Reading a Binding Site Residue by Residue: A Nanobody on a PqqD Family Protein

One phenylalanine on a helix of this target does an unusual amount of work: three side chains from a single binder loop rest against it. Around it lies a mostly greasy groove between that helix and a neighboring strand, with acidic residues further along the helix and one arginine at the far edge. Each candidate below asks how a change in the binder suits that mixture.

The target is a PqqD family protein from Alphaproteobacteria, a family best known for carrying a small peptide during synthesis of the cofactor PQQ. The binder is a nanobody. Both are numbered sequentially along the chains shown, not by an antibody scheme.

Target sequence: MLDLSTVVKKSAAQVSCVLNEEVAVLNVERALYFGLQGVGAFVWDRLEEPSTVAALCDAVLEEFDVPPEVCRRDVMAFLDSLSEAGLVDFVSA
Starting nanobody, the first incumbent: QVQLVESGGGLVQTGGSLRLSCAASGRTSSIYIMGWFRQAPGKEREFVSSIMQAFSGTFYANSVKGRFTISRDNAKNTVYLQMNSLKAEDTAVYYCAALVSRGVDPFEPENYDYWGQGTQVTVSS

This is the structural model for those sequences.
């Protein structure tokens, strides 16, 4: 269950790099490629260290001109999608 | 209820290009992922590419990475698959699919809620 205090970290089953201002992610277990741009790439970059959902939202709000409620909704939806695709793990206390 | 209509299939020579389109209508706001699967004669339906609602993240099967590009036009509720450097093994019926269900493996065709009727792509020498 995802909430603002949930810690998100990149899965051990991925490797990634920046290519032409896009983030390319390889899921090594599934041999799948994942591409990110814009806000998604920004969030992915901030996951170089485990981060709370709240911290990721705050970073997006500082960098992008979006309403806080839209930011929270979209970041959470994005992180859920990444988890279902096996690219991140959720860690809670 | 979601309806998906594919177009853009056809016959093309090896090394050529095609662009597939998938127009979505109905309750499209519930769509979580839109994607493309393909099925060659005598084979199982396999994942090709998909695009997430959230921040338009894209997925590609290893066999098509670098050759195929998925994109979305939100104003038209349409997803495109640009297929370049086509090979004989790309010959298949291509299906557009929409995922609404959560908590499922988005790369398994059996988990997708809505499907188009498919469009034939044939790559000849």
């Amino acid at each position: 269950m995802l909430d603002l205090s949930t810690v998100v970290k990149k899965s051990a089953a991925q490797v990634s790099c920046v290519l032409n201002e896009e983030v390319a992610v390889l899921n090594v277990e599934r041999a799948l490629y994942f591409g990110l741009q814009g806000v998604g790439a920004f969030v992915w970059d901030r996951l170089e260290e485990p981060s709370t959902v709240a911290a990721l939202c705050d970073a997006v709000l500082e960098e992008f001109d979006v309403p806080p409620e839209v930011c929270r909704r979209d970041v959470m939806a994005f992180l859920d999608s990444l988890s279902e695709a096996g690219l991140v793990d959720f860690v809670s206390a | 209820q979601v309806q998906l209509v594919e177009s853009g299939g056809g016959l093309v020579q090896t090394g050529g290009s095609l662009r597939l389109s998938c127009a979505a209508s109905g309750r499209t706001s519930s769509i979580y992922i839109m994607g493309w699967f393909r099925q060659a004669p005598g084979k199982e339906r396999e994942f090709v590419s998909s695009i997430m609602q959230a921040f338009s993240g894209t997925f590609y099967a290893n066999s098509v990475k670098g050759r195929f590009t998925i994109s979305r036009d939100n104003a038209k509720n349409t997803v495109y698959l640009q297929m370049n450097s086509l090979k004989a093994e790309d010959t298949a019926v291509y299906y557009c699919a929409a995922l609404v269900s959560r908590g499922v493996d988005p790369f398994e065709p059996e988990n997708y809620d809505y499907w188009g009727q498919g469009t034939q792509v044939t790559v000849s020498s």

The phenylalanine is the target's Phe78, touched by the binder's Met52, Ala54 and Phe55. The binder also runs alongside the target's strand: the backbones of its Thr58, Tyr60 and Asn62 hydrogen-bond with those of the target's Gly35, Tyr33 and Ala31. Every structure here, and every gain, loss or tie, is a computed estimate, not a measurement.

The first candidate combines p.Gly57Glu and p.Asp105Asn. Gly57, in CDR2, only grazes the target's Phe34, Gly35 and Leu36. Asp105, in CDR3, forms a salt bridge with the target's Arg30. Classify the double variant as affinity-enhancing, affinity-reducing, or neutral toward the target, as predicted.
Result: Affinity-reducing, by a large predicted margin, so the incumbent stays. No reliable pose emerges, so the new contacts are unknown. Asparagine has no charge to pair with Arg30, which may contribute, but the two mutations cannot be separated.

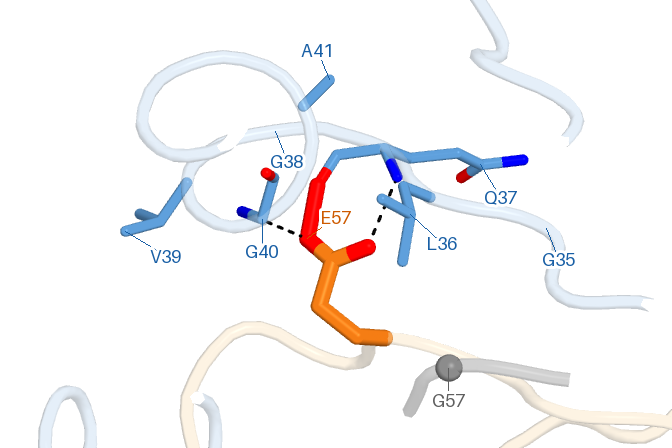
Close-up of p.Gly57Glu (old side chain gray, new one orange, target residues blue), with the target's Gly35, Leu36, Gln37, Gly38, Val39, Gly40 and Ala41. Throughout, dashed lines are the polar contacts of just the one model drawn; the text follows the consensus of the predictions, so the two can differ.

The next candidate carries p.Phe107Tyr alone. Phe107, in CDR3, lies against the target's Arg30, Leu32 and Ala85. Evaluate the effect of this mutation on the predicted affinity of the binder for the target.
Result: Affinity is predicted to decrease, and the incumbent stays. The model gives no dependable placement for the tyrosine. Its added hydroxyl is polar, which probably suits the greasy surface of Leu32 and Ala85 poorly.

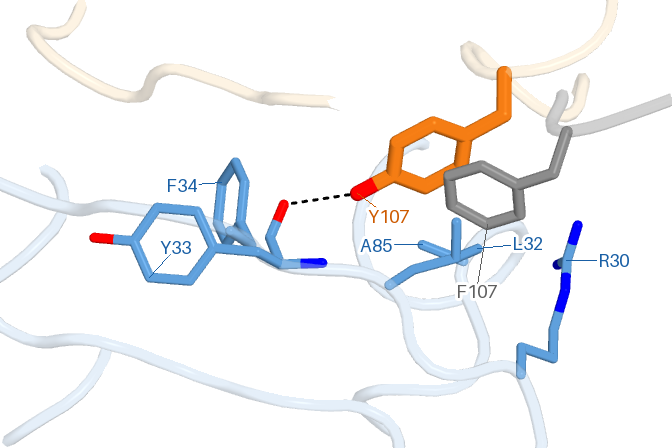
Close-up of p.Phe107Tyr, with the target's Arg30, Leu32, Tyr33, Phe34 and Ala85.

Now p.Phe59Leu. Phe59, at the end of CDR2, sits against the target's Phe34 and Ala85. Assess whether the mutation is predicted to damage binding to the target.
Result: It is; binding is predicted to suffer badly, and the incumbent stays. The interface cannot be modelled with any certainty. Leucine is still greasy but smaller and not aromatic, so it likely covers Phe34 less well.

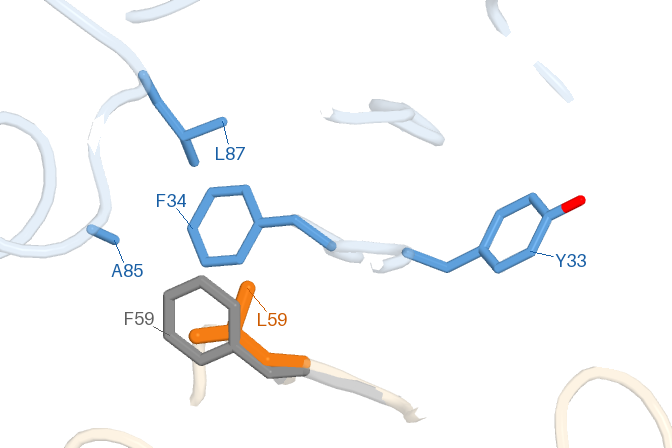
Close-up of p.Phe59Leu, the variant laid onto the earlier design's pose, with the target's Tyr33, Phe34, Ala85 and Leu87.

This candidate pairs p.Tyr32Asn with p.Gly103Arg. Tyr32, in CDR1, hydrogen-bonds to the target's Ser81 and Glu84 and rests on both. Gly103, in CDR3, makes a backbone hydrogen bond to Glu84. Is the double variant worth synthesizing if the goal is tighter predicted binding?
Result: Yes, likely worth it; the variant is predicted to bind better, and both mutations carry forward in a new incumbent. Asn32 keeps only a hydrogen bond to Ser81, while Arg103 forms a salt bridge with the target's Asp80 and the binder's Arg102 now touches Ala77. A positive charge beside an acidic helix is a plausible source of the gain, though neither mutation was tried alone.

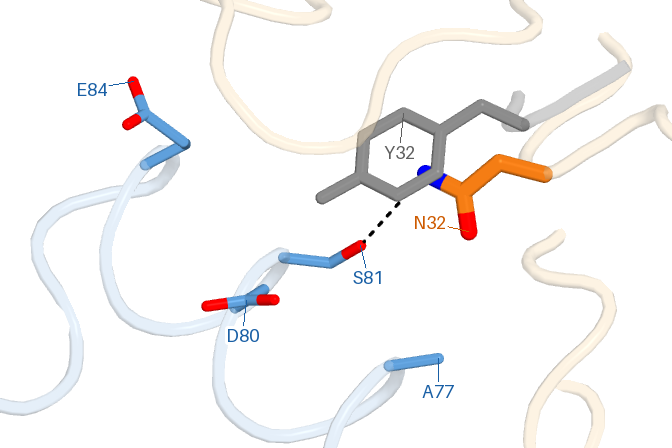
Close-up of p.Tyr32Asn, with the target's Ala77, Asp80, Ser81 and Glu84.

Next come p.Pro106Leu and p.Phe107His together. Pro106 leans on the target's Glu84; Phe107 covers Arg30, Leu32 and Ala85. Is the double variant expected to increase the affinity of the binder for the target?
Result: No; a large decrease is expected, and the incumbent is unchanged. The new contacts cannot be read, as no pose is trustworthy. Histidine is more polar than phenylalanine, which may count against it beside Leu32, but the proline change could share the blame.

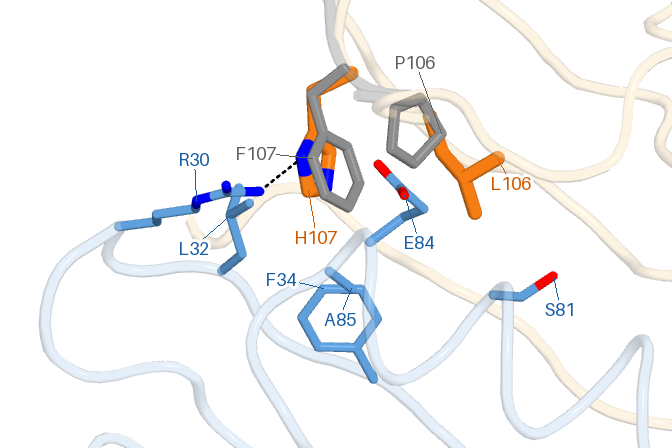
Close-up of p.Phe107His and p.Pro106Leu, with the target's Arg30, Leu32, Phe34, Ser81, Glu84 and Ala85.

A triple candidate follows: p.Phe55Gln, p.Asp105Tyr and p.Phe107His. Phe55, in CDR2, fills a pocket formed by the target's Val39, Gly40, Asp74, Val75 and Phe78. Asp105 holds its salt bridge with Arg30, and Phe107 its place on Arg30, Leu32 and Ala85. Is this variant predicted to bind the target less well than the incumbent?
Result: Yes, much less well, according to the prediction, and the incumbent stays. The modelling does not settle on an interface. Glutamine puts a polar amide where a greasy ring had been, a likely handicap, but three changes at once leave the cause open.

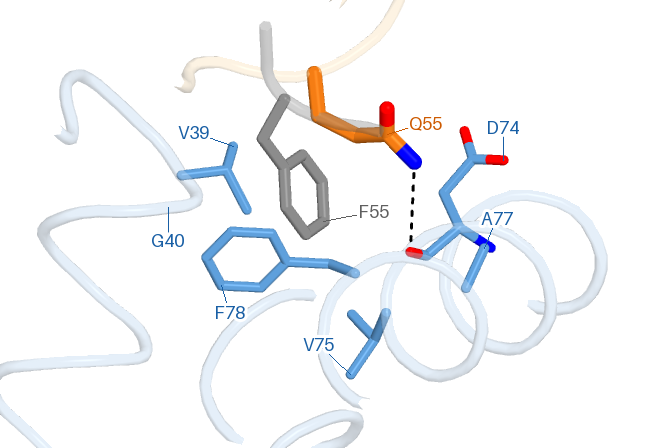
Close-up of p.Phe55Gln, with the target's Val39, Gly40, Asp74, Val75, Ala77 and Phe78.

Here p.Gly57Thr joins p.Phe107Ile. Gly57 still just brushes the strand at Phe34, Gly35 and Leu36, and Phe107 still covers Arg30, Leu32 and Ala85. Classify the double variant as affinity-enhancing, affinity-reducing, or neutral toward the target, as predicted.
Result: Affinity-reducing, by prediction, so neither mutation is kept. Thr57 reaches the target's Leu36 and Phe78, but Ile107 no longer touches Ala85, the binder's Met52 loses Phe34, and its Phe59 loses Ala85. Isoleucine is greasy but lacks an aromatic ring, which may explain part of the loss; the threonine may explain the rest.

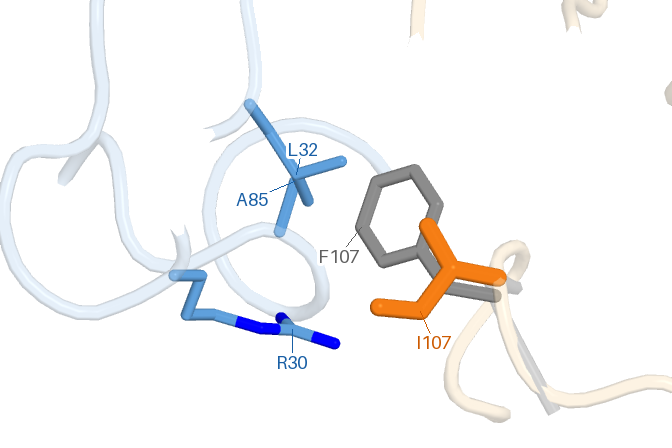
Close-up of p.Phe107Ile, with the target's Arg30, Leu32 and Ala85.

The next candidate has p.Asn32Ile, p.Val104Ile and p.Phe107Thr. Asn32 hydrogen-bonds to the target's Ser81, Val104 makes slight contact with Glu84, and Phe107 covers Arg30, Leu32 and Ala85. Evaluate the effect of the three mutations on the predicted affinity of the binder for the target.
Result: Affinity is predicted to decrease sharply, and the incumbent stays. Where the new side chains sit is uncertain. Threonine is much smaller than phenylalanine and probably leaves greasy surface uncovered, though the other two changes may matter too.

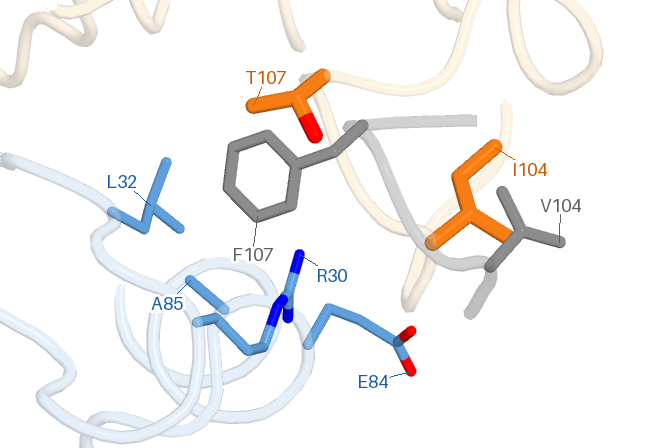
Close-up of p.Phe107Thr and p.Val104Ile, with the target's Arg30, Leu32, Glu84 and Ala85.

Three CDR2 mutations come together: p.Met52Thr, p.Phe55Leu and p.Thr58Asn. Met52 touches the target's Phe34, Phe78 and Ser81. Phe55 fills the pocket around Val39, Gly40, Asp74, Val75 and Phe78. Thr58 pairs with Gly35 backbone to backbone, and its side chain also hydrogen-bonds to Gly35's backbone. Assess whether this combination is predicted to damage binding to the target.
Result: It is; a severe loss is predicted, and the incumbent stays. The predicted complex is too uncertain to show what replaces the old contacts. Threonine and leucine are both smaller than the residues they replace, so poorer filling around Phe78 is a reasonable guess, with no way to apportion the damage.

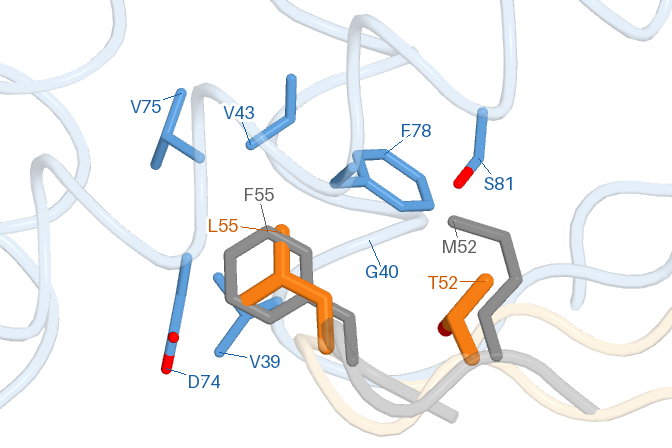
Close-up of p.Phe55Leu and p.Met52Thr, with the target's Val39, Gly40, Val43, Asp74, Val75, Phe78 and Ser81.

Now p.Asn32His is combined with p.Phe107Tyr. Asn32 hydrogen-bonds to the target's Ser81, and Phe107 rests on Arg30, Leu32 and Ala85. Is the double variant worth synthesizing if the goal is tighter predicted binding?
Result: No, it probably binds much worse, and the incumbent stays. His32 finds no lasting partner on the target. Tyr107 touches the same three residues as the phenylalanine did, yet the binder's Phe47 loses Leu32 and its Asn62 loses packing on Ala31. The missing hydrogen bond to Ser81 may matter, but these contacts do not fully explain so large a drop.

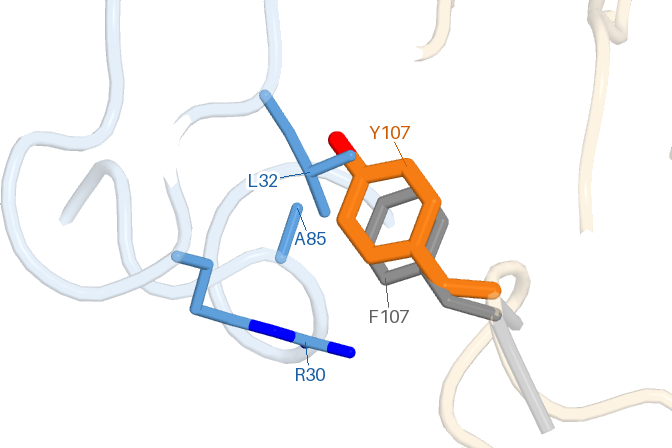
Close-up of p.Phe107Tyr, with the target's Arg30, Leu32 and Ala85.

A single mutation, p.Arg102Phe, is next. Arg102, in CDR3, touches the target's Ala77, close to the acidic stretch of the helix. Is it expected to increase the affinity of the binder for the target?
Result: No; a decrease is expected, and arginine stays. Phe102 still touches Ala77, so the listed contact does not account for the loss. Giving up a positive charge near Asp80 and Glu84 is one possible reason.

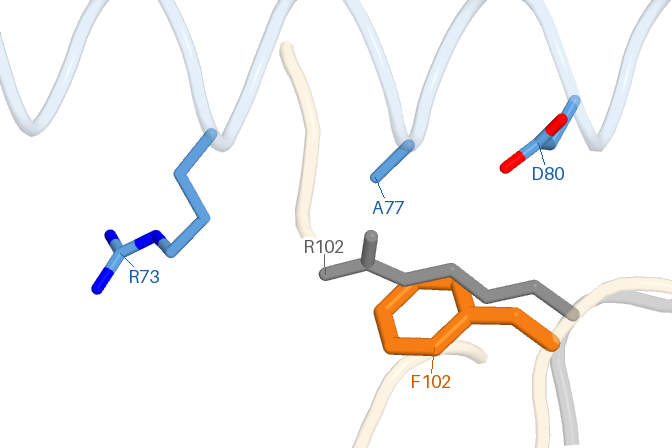
Close-up of p.Arg102Phe, with the target's Arg73, Ala77 and Asp80.

Back in CDR1, the candidate is p.Ile33Tyr. Ile33 makes only marginal contact with the target's Ser81. Is the variant predicted to bind the target less well than the incumbent?
Result: No, it is predicted to bind better, and Tyr33 carries forward in a new incumbent. The tyrosine rests on Ser81 and hydrogen-bonds to its backbone. Nearby, the binder's Arg102 trades Ala77 for a salt bridge with Glu84, the backbone of Arg103 hydrogen-bonds to Glu84, and Pro106 reaches Ala85. Tyrosine likely helps by bringing an aromatic ring and a polar hydroxyl, neither of which isoleucine has.

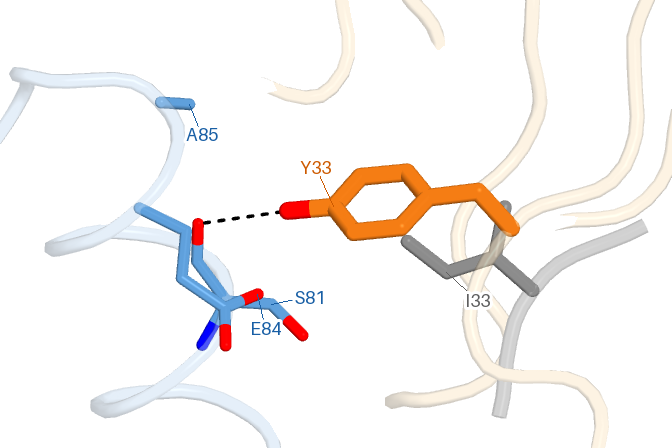
Close-up of p.Ile33Tyr, with the target's Ser81, Glu84 and Ala85.

The same position is changed again, with p.Tyr33Ala. The binder's Tyr33 rests on Ser81 and hydrogen-bonds to its backbone. Classify the variant as affinity-enhancing, affinity-reducing, or neutral toward the target, as predicted.
Result: Affinity-reducing, by a large predicted margin, so tyrosine stays. Ala33 makes no durable contact; the binder's Arg102 swaps its salt bridge from Glu84 to Asp80, and Pro106 loses Ala85. Alanine has neither the ring nor the hydroxyl, the simplest likely reason.

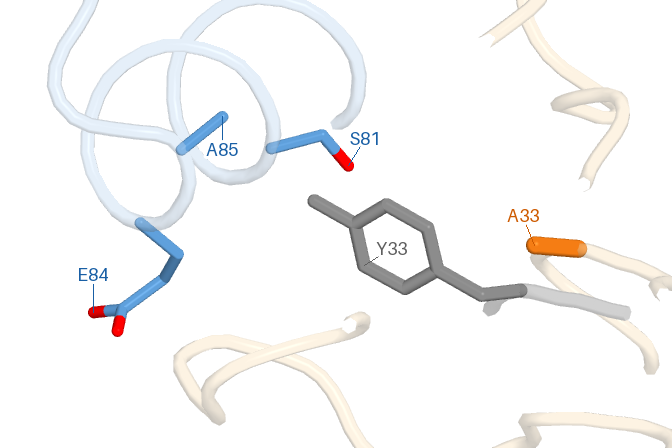
Close-up of p.Tyr33Ala, with the target's Ser81, Glu84 and Ala85.

In CDR2, the candidate is p.Ala54Tyr. Ala54 sits against the target's Ala77 and Phe78. Evaluate the effect of this mutation on the predicted affinity of the binder for the target.
Result: Affinity is predicted to decrease sharply, and the incumbent stays. Tyr54 keeps both contacts and adds Asp74, and the binder's Arg102 gains a salt bridge with Asp80. Against that, the binder's Tyr33 no longer rests on Ser81, and its Asn62 loses its side-chain contacts with the target's Tyr33. The bulk of tyrosine may be disturbing its neighbors.

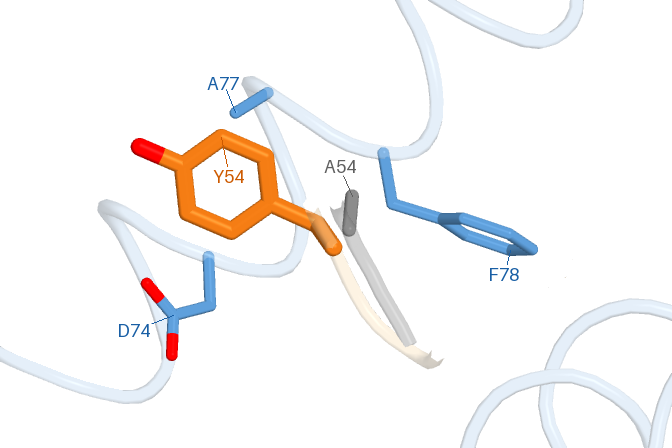
Close-up of p.Ala54Tyr, with the target's Asp74, Ala77 and Phe78.

This candidate makes the smallest possible addition to a glycine, p.Gly57Ala. Gly57 lies lightly along the target's Phe34, Gly35 and Leu36. Assess whether the mutation is predicted to damage binding to the target.
Result: It is; binding is predicted to suffer greatly, and glycine stays. Ala57 touches Phe78, but the binder's Met52 gives up Phe34 for Ala77, its Ala54 gives up Ala77 for Asp74, and its Tyr33 loses the hydrogen bond to Ser81's backbone. Even one methyl group may be too much here.

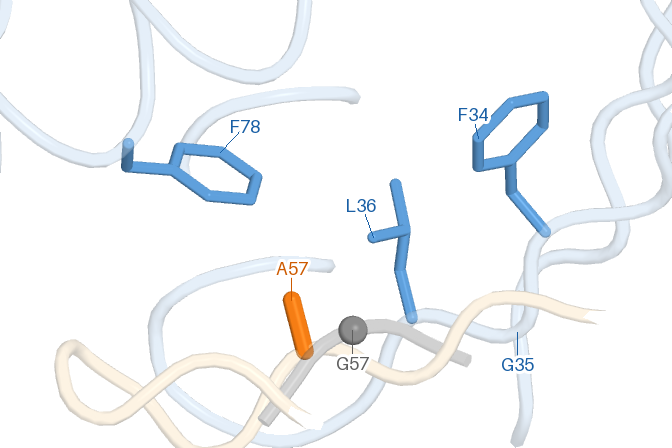
Close-up of p.Gly57Ala, with the target's Phe34, Gly35, Leu36 and Phe78.

Another triple candidate brings p.Phe55Gln, p.Phe59Tyr and p.Arg102Lys. Phe55 fills the pocket around Val39, Gly40, Asp74, Val75 and Phe78; Phe59 rests on Phe34, Ala85 and Leu87. Arg102 has a salt bridge with Glu84 and side-chain hydrogen bonds to Ser81 and to Ala77's backbone. Is the variant worth synthesizing if the goal is tighter predicted binding?
Result: No, it probably binds far worse, and the incumbent stays. No binding mode is predicted with certainty. Both ring positions become more polar against greasy surface, a likely cost, but no single mutation can be held responsible.

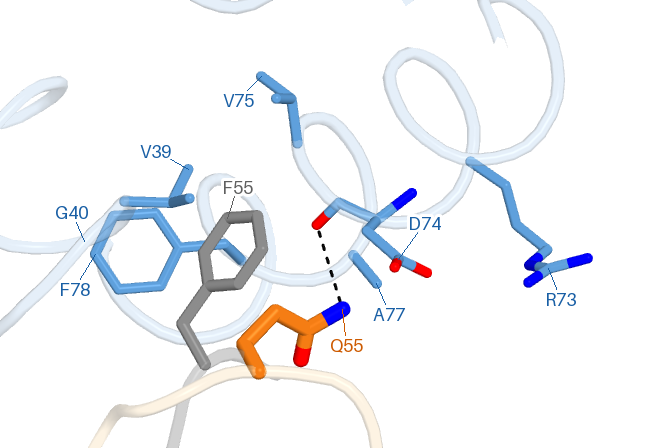
Close-up of p.Phe55Gln, with the target's Val39, Gly40, Arg73, Asp74, Val75, Ala77 and Phe78.

The next candidate joins p.Met52Glu, p.Ser56Gly and p.Thr58Gln. Met52 touches the target's Phe34, Phe78 and Ser81, Ser56 has no steady partner, and Thr58 pairs with Gly35 backbone to backbone. Is the triple variant expected to increase the affinity of the binder for the target?
Result: Yes, an increase is expected, and all three mutations carry forward. Glu52 keeps Phe78 and Ser81 but drops Phe34, and Gly56 comes just within reach of Gln37. Gln58 retains the backbone pairing and adds a hydrogen bond to Gln37. The binder's Arg102 also gains a salt bridge with Asp80, while Pro106 loses Ala85. Glutamine's longer polar side chain, able to reach Gln37, may be part of the gain, but the three contributions are not separated.

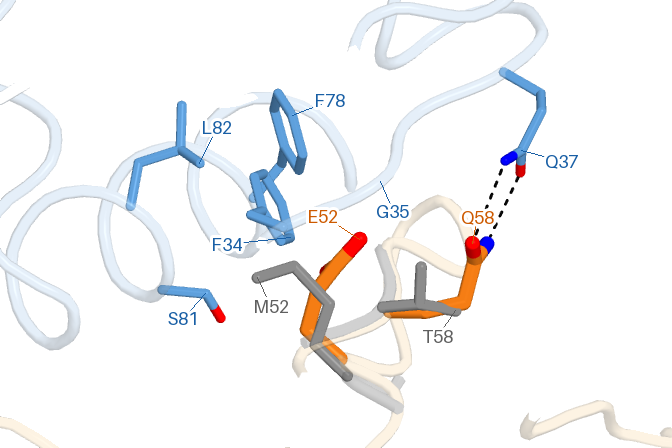
Close-up of p.Met52Glu and p.Thr58Gln, with the target's Phe34, Gly35, Gln37, Phe78, Ser81 and Leu82.

That last incumbent is the overall best, predicted to bind far better than the starting nanobody. It carries p.Tyr32Asn, p.Ile33Tyr, p.Met52Glu, p.Ser56Gly, p.Thr58Gln and p.Gly103Arg.

Final design: QVQLVESGGGLVQTGGSLRLSCAASGRTSSINYMGWFRQAPGKEREFVSSIEQAFGGQFYANSVKGRFTISRDNAKNTVYLQMNSLKAEDTAVYYCAALVSRRVDPFEPENYDYWGQGTQVTVSS

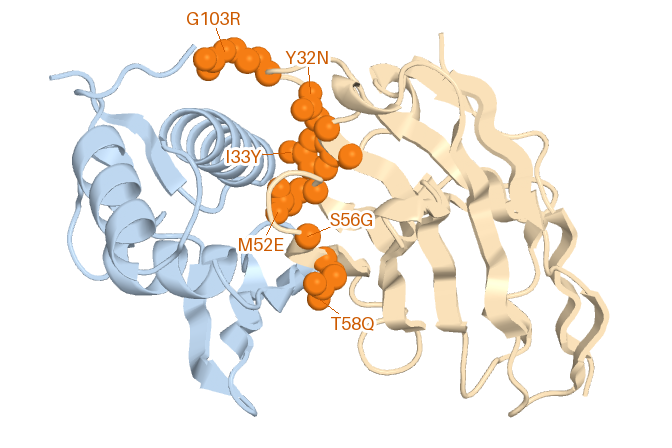
The whole final complex, target pale blue and binder pale orange, with the side chains that differ from the start as orange spheres.

What does this target want from a binder? The predictions favor greasy aromatic rings at three positions. Phe107 belongs against the target's Leu32 and Ala85: tyrosine alone is predicted to weaken binding, and histidine, isoleucine and threonine all appear in losing combinations. Phe59 belongs against Phe34 and Ala85, where leucine alone is predicted to cost a great deal. Phe55 belongs in the pocket around Phe78; glutamine and leucine there were tried only alongside other changes, so that lesson is less certain.

Along the helix, the predictions favor polar and positively charged partners. Tyrosine at 33 is the best supported, since gaining it is predicted to help and cutting it to alanine to hurt badly. Arginine at 102 can serve Asp80, Ser81 and Glu84, and phenylalanine there is predicted to be worse. Arginine at 103 and asparagine at 32 arrived together, so their separate worth is unknown. At the other end, Asp105 suits the target's Arg30, though its replacements were never tested alone.

Near the strand and Phe78, the predictions favor staying small at two positions. Keep glycine at 57, where even alanine looks costly, and alanine at 54, where tyrosine does too. Glutamine at 58 looks useful for reaching Gln37, and glutamate at 52 is tolerated in its company, but both rest on one combined result. Above all, the predictions advise against polar swaps in the ring pockets, added bulk at 54 and 57, and loss of the tyrosine at 33.